# Side-chain replacements in a minibinder against a staphylococcal ComEA family protein

The starting design was an 84-residue helical minibinder that rested mainly on its first helix, with further support from its fourth. Its target was a ComEA family DNA-binding protein from Staphylococcus, possibly a single domain of it. All structures here were computed, and every change in binding reflects a model's prediction for that variant's interface, not a measurement.

Target sequence: MIYVPKKGEATSAQGITPSLSNQDSQKQPINLNLAQESDLVEVPGIGPSKAQSIIAYRDEKGGFKSVEDLKEIKGIGEKTFEKLKDYFTV

Starting binder sequence: PPKFERRDPKNLSRRELYYYVDPIQTALYEADSREELRAAVDAMREVRRYLDERGEFDRFVRQGGGWARQAFLDYEEADRRLNQ

The predicted pose of the binder on its target:
Amino acid sequence: MIYVPKKGEATSAQGITPSLSNQDSQKQPINLNLAQESDLVEVPGIGPSKAQSIIAYRDEKGGFKSVEDLKEIKGIGEKTFEKLKDYFTV
Amino acid sequence: PPKFERRDPKNLSRRELYYYVDPIQTALYEADSREELRAAVDAMREVRRYLDERGEFDRFVRQGGGWARQAFLDYEEADRRLNQ
């Protein structure tokens, strides 16, 4: 939480304790090499099973080299990847 | 080989239901045939009916986060495609 709800409060982004999450409906992409399971399950289409598979892949392979590496994970095929790809970065 | 194992929702705890719904959602995306898609749709319909009969659907998707709500939207879309 970086923003306190208040009309037109832009200065809260300057380090004064803002409280409310930003109002942007699109967040920055999630970094596959840094994400925790709690970050991953917030993505539409990623439940706890897929989230655990992503983390296991990362641990087993030593990280993701590109977002397309998601397709190597069991249960993430081309169609699933196309729905997920824009949520992520490496 | 099947993309998920069919289970009876009555035999699953709430936590187990989340882990059951997740692979069904994958099957909705990845079905290789109309028969496989129908199997995934039928499984999710049974989960939805089970939750509705208990009055628990809204809580289940609310507490499951965005992915859980999306799973049932995906089921509804796939069901429409099967009926054209």

The binder spanned two target loops, one around Gly45 and one around Gly75, each leading into a helix. At the first, binder Asp22 hydrogen-bonded to the backbone of target Ser49 and Lys50 and formed a salt bridge with Lys50. Nearby, binder Tyr19 lay against target Pro48, Ser49 and Gln52, and binder Gln25 against Gly45. From the fourth helix, Trp67 covered target Val41, Ile46, Gly47 and Pro48, while Gln70 met Pro44.

At the second loop, binder Glu30 hydrogen-bonded to target Gly77 and Thr80, and binder Tyr29 leaned on Thr80 and Lys83. Binder Thr26 bridged the two regions, reaching target Lys50 and Gly75. Each trial was built on the best design so far, the current lead, and compared with it.

## Trial 1: aspartate in place of Glu30

With aspartate in place of Glu30, in the binder's first helix, predicted binding was weaker. The glutamate had hydrogen-bonded to the backbone of target Gly77 and Thr80 and to the Thr80 side chain, whereas the variant could not be placed reliably. The first turn of a helix offers free backbone NH groups that suit a carboxylate. Aspartate kept the charge but, being one carbon shorter, probably could not reach them.

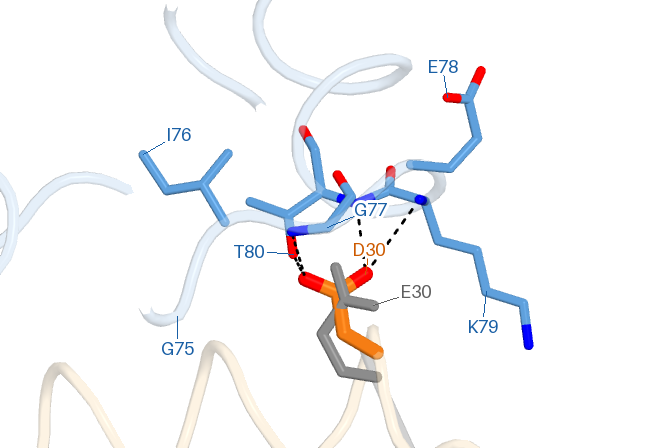
Aspartate in place of binder Glu30 near target Gly77 and Thr80, with the old side chain gray, the new one orange and target residues blue. Each close-up shows one of several predicted models, with close polar atoms joined by dashes; the text follows the consensus of the predictions, so the two can differ.

## Trial 2: phenylalanine in place of Asp22, histidine in place of Gln25

Phenylalanine in place of Asp22, together with histidine in place of Gln25, had a negative predicted effect. These first-helix residues had faced target Gly47 to Lys50 and target Gly45, respectively, and the variant's position was uncertain. Phenylalanine could supply neither the aspartate's hydrogen bonds nor its salt bridge, although this trial could not separate the two replacements.

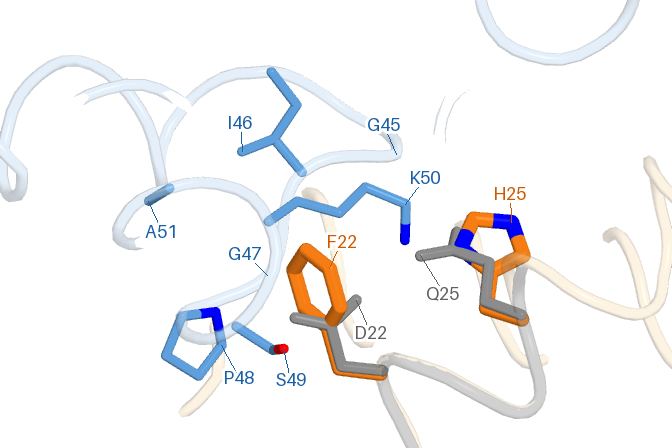
Phenylalanine in place of Asp22 and histidine in place of Gln25, laid onto the earlier pose beside target Gly45 to Ala51.

## Trial 3: asparagine in place of Asp22

Computed binding went down with asparagine in place of Asp22, and no dependable binding mode emerged. Asparagine is nearly the same size and can still hydrogen-bond, but it is neutral. That suggested the negative charge mattered, both for pairing with target Lys50 and for holding the backbone at the start of that helix.

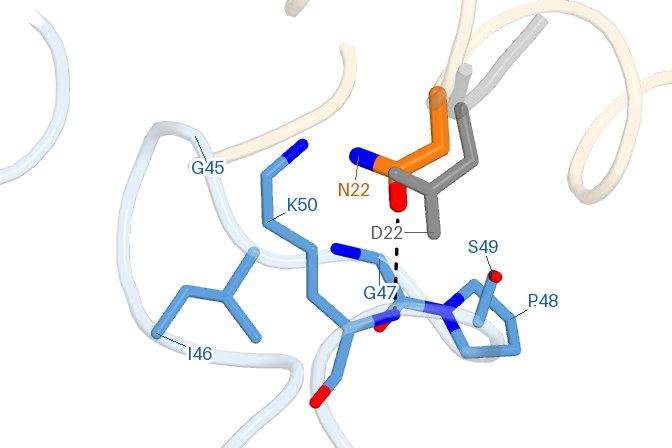
Asparagine in place of Asp22, with target Gly47, Pro48, Ser49 and Lys50.

## Trial 4: arginine in place of Glu30

The variant with arginine in place of Glu30 was predicted to bind worse, and its placement was unresolved. Where glutamate had accepted hydrogen bonds from target Gly77 and Thr80, arginine offered a bulky, positive donor. It was presumably a poor match for backbone NH groups, especially with target Lys79 close by.

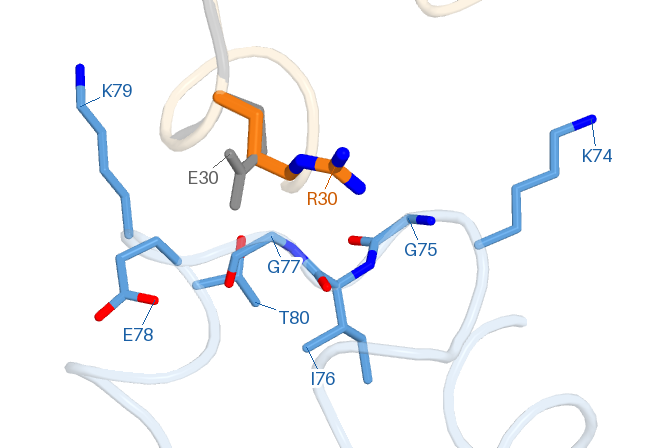
Arginine in place of Glu30, laid onto the earlier pose near target Gly77, Lys79 and Thr80.

## Trial 5: phenylalanine in place of Asp22

On its own, phenylalanine in place of Asp22 gave weaker predicted binding, again without a trustworthy complex. This replacement was therefore unfavorable even without the histidine. A nonpolar ring would probably have covered the backbone of target Ser49 and Lys50 without satisfying it.

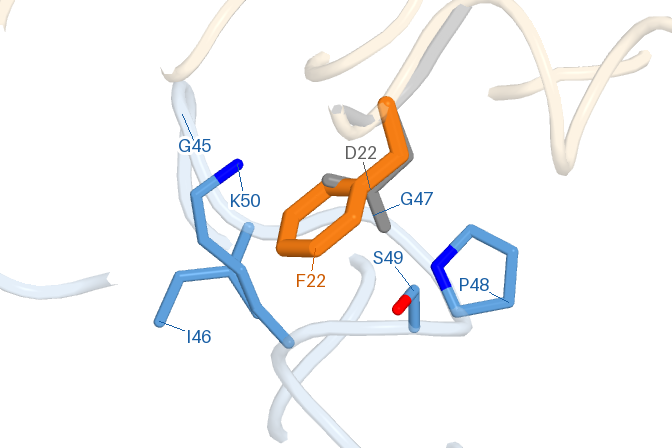
Phenylalanine in place of Asp22, laid onto the earlier pose next to target Gly47 to Lys50.

## Trial 6: lysine in place of Arg59

Lysine in place of Arg59 left computed binding essentially unchanged. Neither residue, on the binder's third helix, made lasting contact with the target, so a swap that preserved the charge had little to disturb. The starting design remained the current lead.

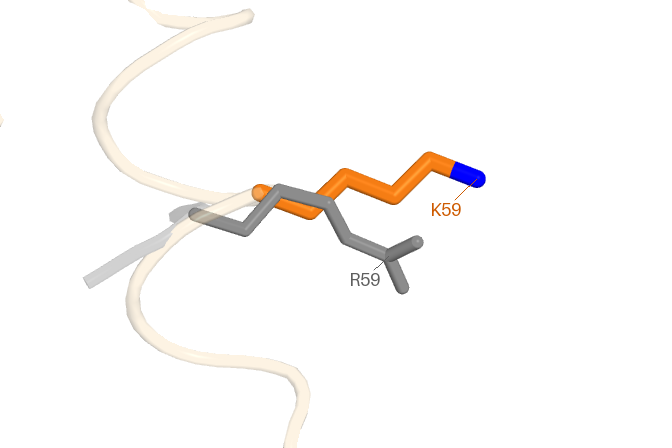
Lysine in place of Arg59, with no target residue near enough to be drawn.

## Trial 7: tyrosine in place of Asp22

The predicted effect of tyrosine in place of Asp22 was negative, and the model did not settle on an arrangement. Tyrosine's hydroxyl can hydrogen-bond, but it is uncharged and sits at the far end of a rigid ring. It was apparently no substitute for a carboxylate against target Ser49 and Lys50.

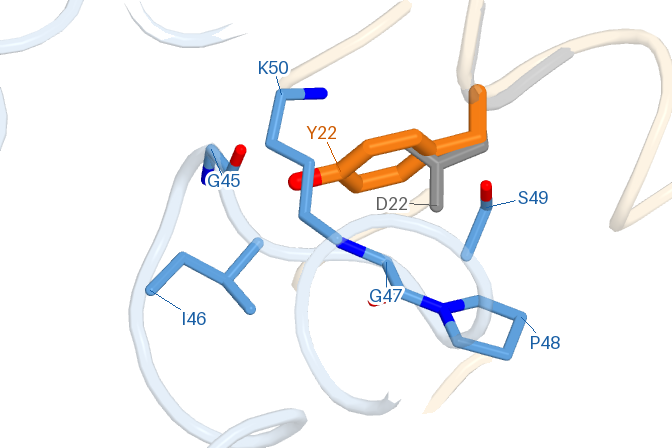
Tyrosine in place of Asp22, laid onto the earlier pose alongside target Gly47 to Lys50.

## Trial 8: proline in place of Tyr19

With proline in place of Tyr19, the design was expected to be a weaker binder. The tyrosine had rested on target Pro48 and Ser49 and hydrogen-bonded to Gln52, while the variant had no well-defined fit. Proline removed the aromatic ring and hydroxyl and may also have strained the binder's first helix.

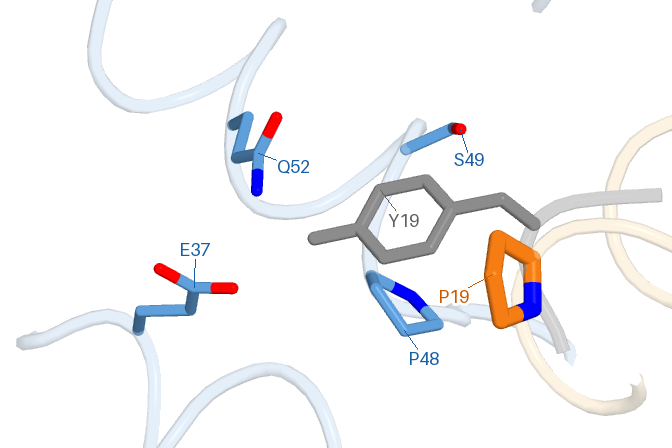
Proline in place of Tyr19, with target Pro48, Ser49 and Gln52.

## Trial 9: tryptophan in place of Tyr29, histidine in place of Gly66

Computed binding went up with tryptophan in place of Tyr29 and histidine in place of Gly66. The tryptophan kept the tyrosine's contacts with target Thr80 and Lys83 and extended to Gly45 and Leu84. On the fourth helix, the histidine grazed target Glu42 and Pro44, where glycine had made no steady contact. Binder Gln25 also traded its contact with Gly45 for a hydrogen bond to target Lys50, and binder Trp67 picked up Gly45.

The larger ring plausibly filled the space between the two target regions better, but neither replacement was tested alone. Both were carried forward in the current lead.

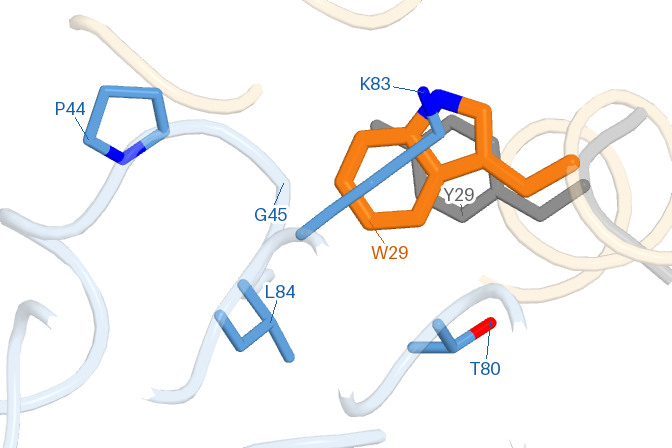
Tryptophan in place of Tyr29, among target Pro44, Gly45, Thr80, Lys83 and Leu84.

## Trial 10: arginine in place of Trp67

Arginine in place of Trp67 made predicted binding much weaker. The tryptophan had spread across target Val41, Gly45, Ile46, Gly47 and Pro48, and without it the binder could not be docked with any certainty. This largely nonpolar patch probably suited a broad, flat ring far better than a flexible, charged chain.

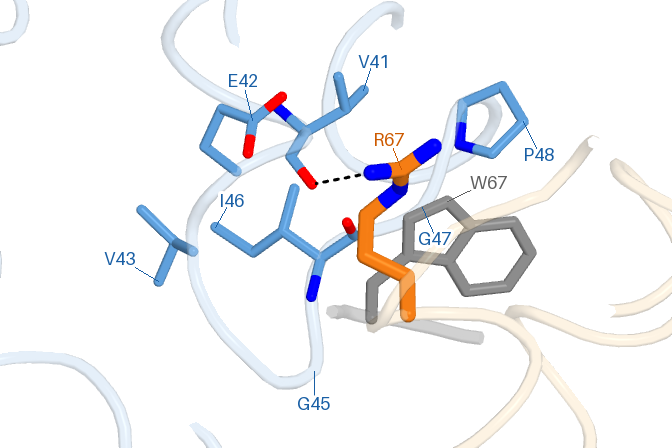
Arginine in place of Trp67, facing target Val41 and Gly45 to Pro48.

## Trial 11: arginine in place of Glu30

Tried again on the current lead, arginine in place of Glu30 was predicted to bind far worse, with no reliable placement. Glu30 had still been holding target Gly77 and Thr80, and the added contacts of the neighboring Trp29 apparently could not make up for losing that grip.

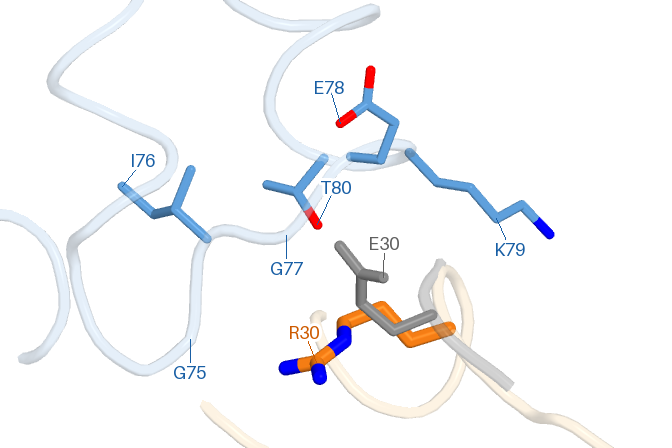
Arginine in place of Glu30, beside target Gly75 to Thr80.

## Trial 12: aspartate in place of Gln25

Aspartate in place of Gln25 lowered computed binding. The glutamine's hydrogen bond to target Lys50 disappeared, and the aspartate only brushed Gly45. Binder Asp22 also lost the hydrogen bond from its own backbone to Lys50, and binder Trp67 lost Gly45. An acid near a lysine might have seemed attractive, but this one formed no salt bridge, perhaps because it was too short.

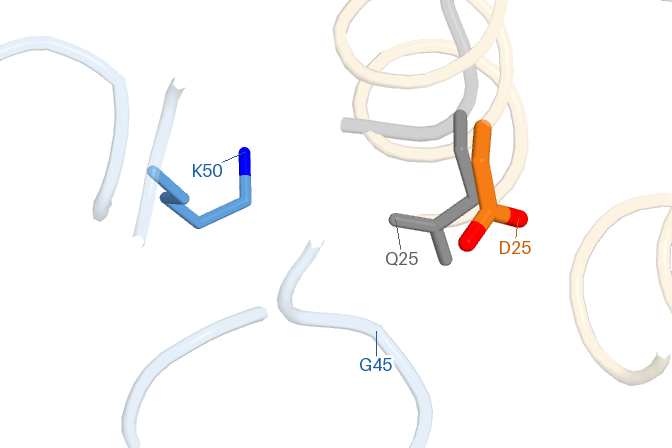
Aspartate in place of Gln25, with target Gly45 and Lys50.

## Trial 13: aspartate in place of Pro23

With aspartate in place of Pro23, predicted binding was much stronger. The proline had only skimmed target Ser49, whereas the aspartate hydrogen-bonded to it, although binder Trp67 gave up its contact with Gly45. One new bond seemed a modest explanation for so large a gain. Removing a proline from the first helix, or adding negative charge near target Lys50, may also have helped. This variant became the current lead.

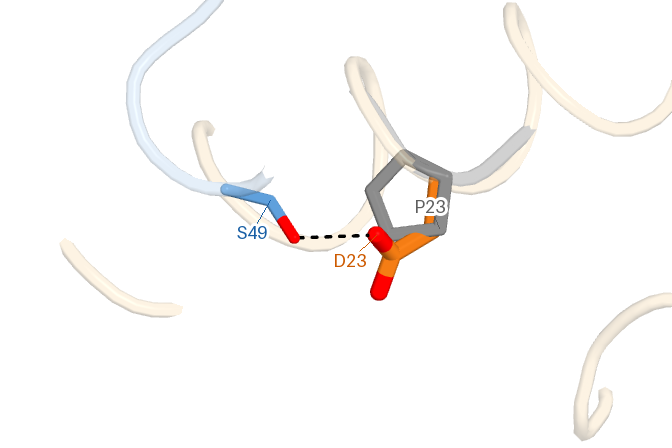
Aspartate in place of Pro23, next to target Ser49.

## Trial 14: serine in place of Gln25

The design with serine in place of Gln25 was expected to be a weaker binder. In the current lead, the glutamine had lain against target Gly45 and hydrogen-bonded to Lys50, while serine made only glancing contact with the lysine. As with aspartate, the shorter side chain seemed unable to span the gap.

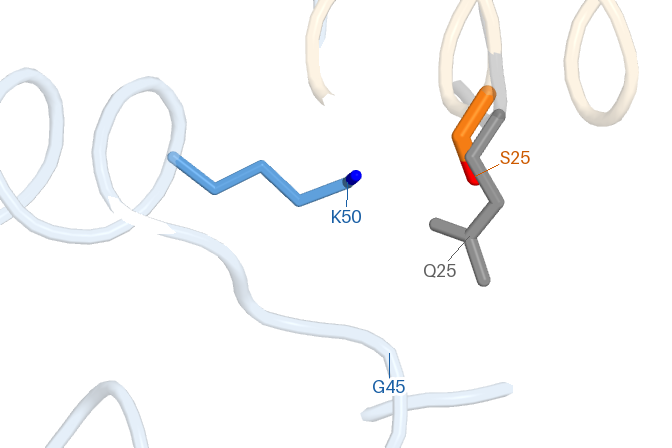
Serine in place of Gln25, with target Gly45 and Lys50.

## Trial 15: proline in place of Glu30

Proline in place of Glu30 had a strongly negative predicted effect, leaving the binder's position in doubt. It had no side-chain group to take over the hydrogen bonds to target Gly77 and Thr80, and it may have distorted the end of the first helix. All the variants at this position were consistent with a need for both charge and reach.

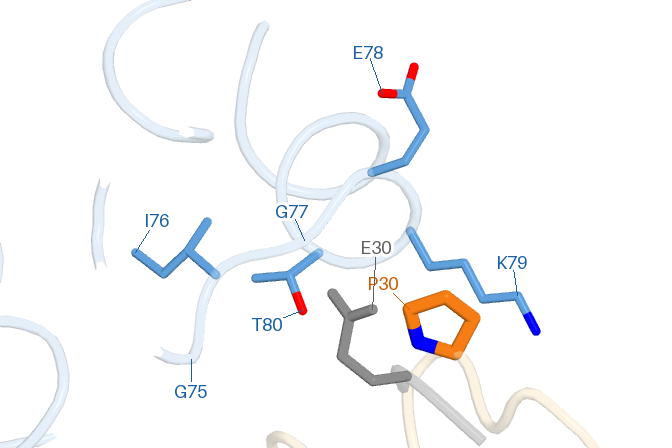
Proline in place of Glu30, laid onto the earlier pose near target Gly77 and Thr80.

## Trial 16: glutamate in place of Asp22

The variant with glutamate in place of Asp22 was predicted to bind better. Like the aspartate in the current lead, it hydrogen-bonded to the backbone of target Gly47, Ser49 and Lys50 and formed the Lys50 salt bridge. It no longer touched Pro48 or bonded to Lys50 through its own backbone.

Elsewhere, binder Trp29 reached target Pro44, and binder His66 settled against Glu42 and Pro44, while the Asp23 bond to Ser49 and the Gln25 bond to Lys50 were lost. The longer side chain may have let the binder shift to a better fit while keeping the charge that the other variants here lacked. The replacement was kept.

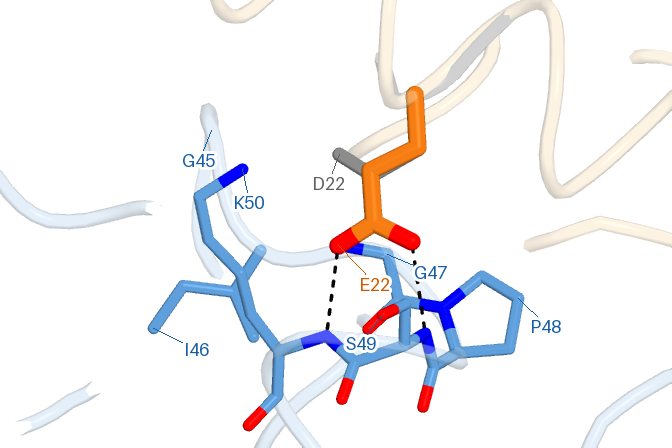
Glutamate in place of Asp22 at target Gly47 to Lys50, with the old binder laid onto the new pose.

## The final design

The best design overall carried Glu22, Asp23, Trp29 and His66. It was predicted to bind far better than the start, and its interface was modelled with confidence. In that complex, target Lys79 also formed a hydrogen bond with the backbone of binder Ala31 and a salt bridge with binder Asp32.

Final binder sequence: PPKFERRDPKNLSRRELYYYVEDIQTALWEADSREELRAAVDAMREVRRYLDERGEFDRFVRQGGHWARQAFLDYEEADRRLNQ

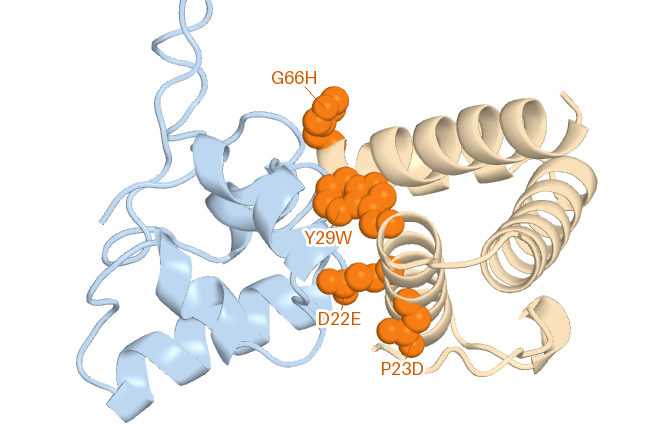
The whole final complex, with the target pale blue, the binder pale orange and the side chains that differ from the start as orange spheres.

## What this target wants from a binder

Above all, the predictions favored a carboxylate at the start of each of two target helices. Binder position 22 served Gly47, Ser49 and Lys50, with glutamate preferred over aspartate, and position 30 served Gly77 and Thr80, where glutamate outdid every alternative tried.

Around these anchors, they favored aromatic side chains: Trp67 over the target's Val41 to Pro48 patch, Tyr19 beside Pro48 and Gln52, and Trp29 against Thr80, Lys83 and Leu84, though its benefit was seen only together with His66. Aspartate was much preferred to proline at position 23, and glutamine to shorter residues at 25, even though the hydrogen bonds of both were absent from the final complex.

The replacements to avoid, by these predictions, were neutral or aromatic residues at 22, a shorter acid or a positive charge at 30, arginine at 67, and proline at the first-helix positions where it was tested.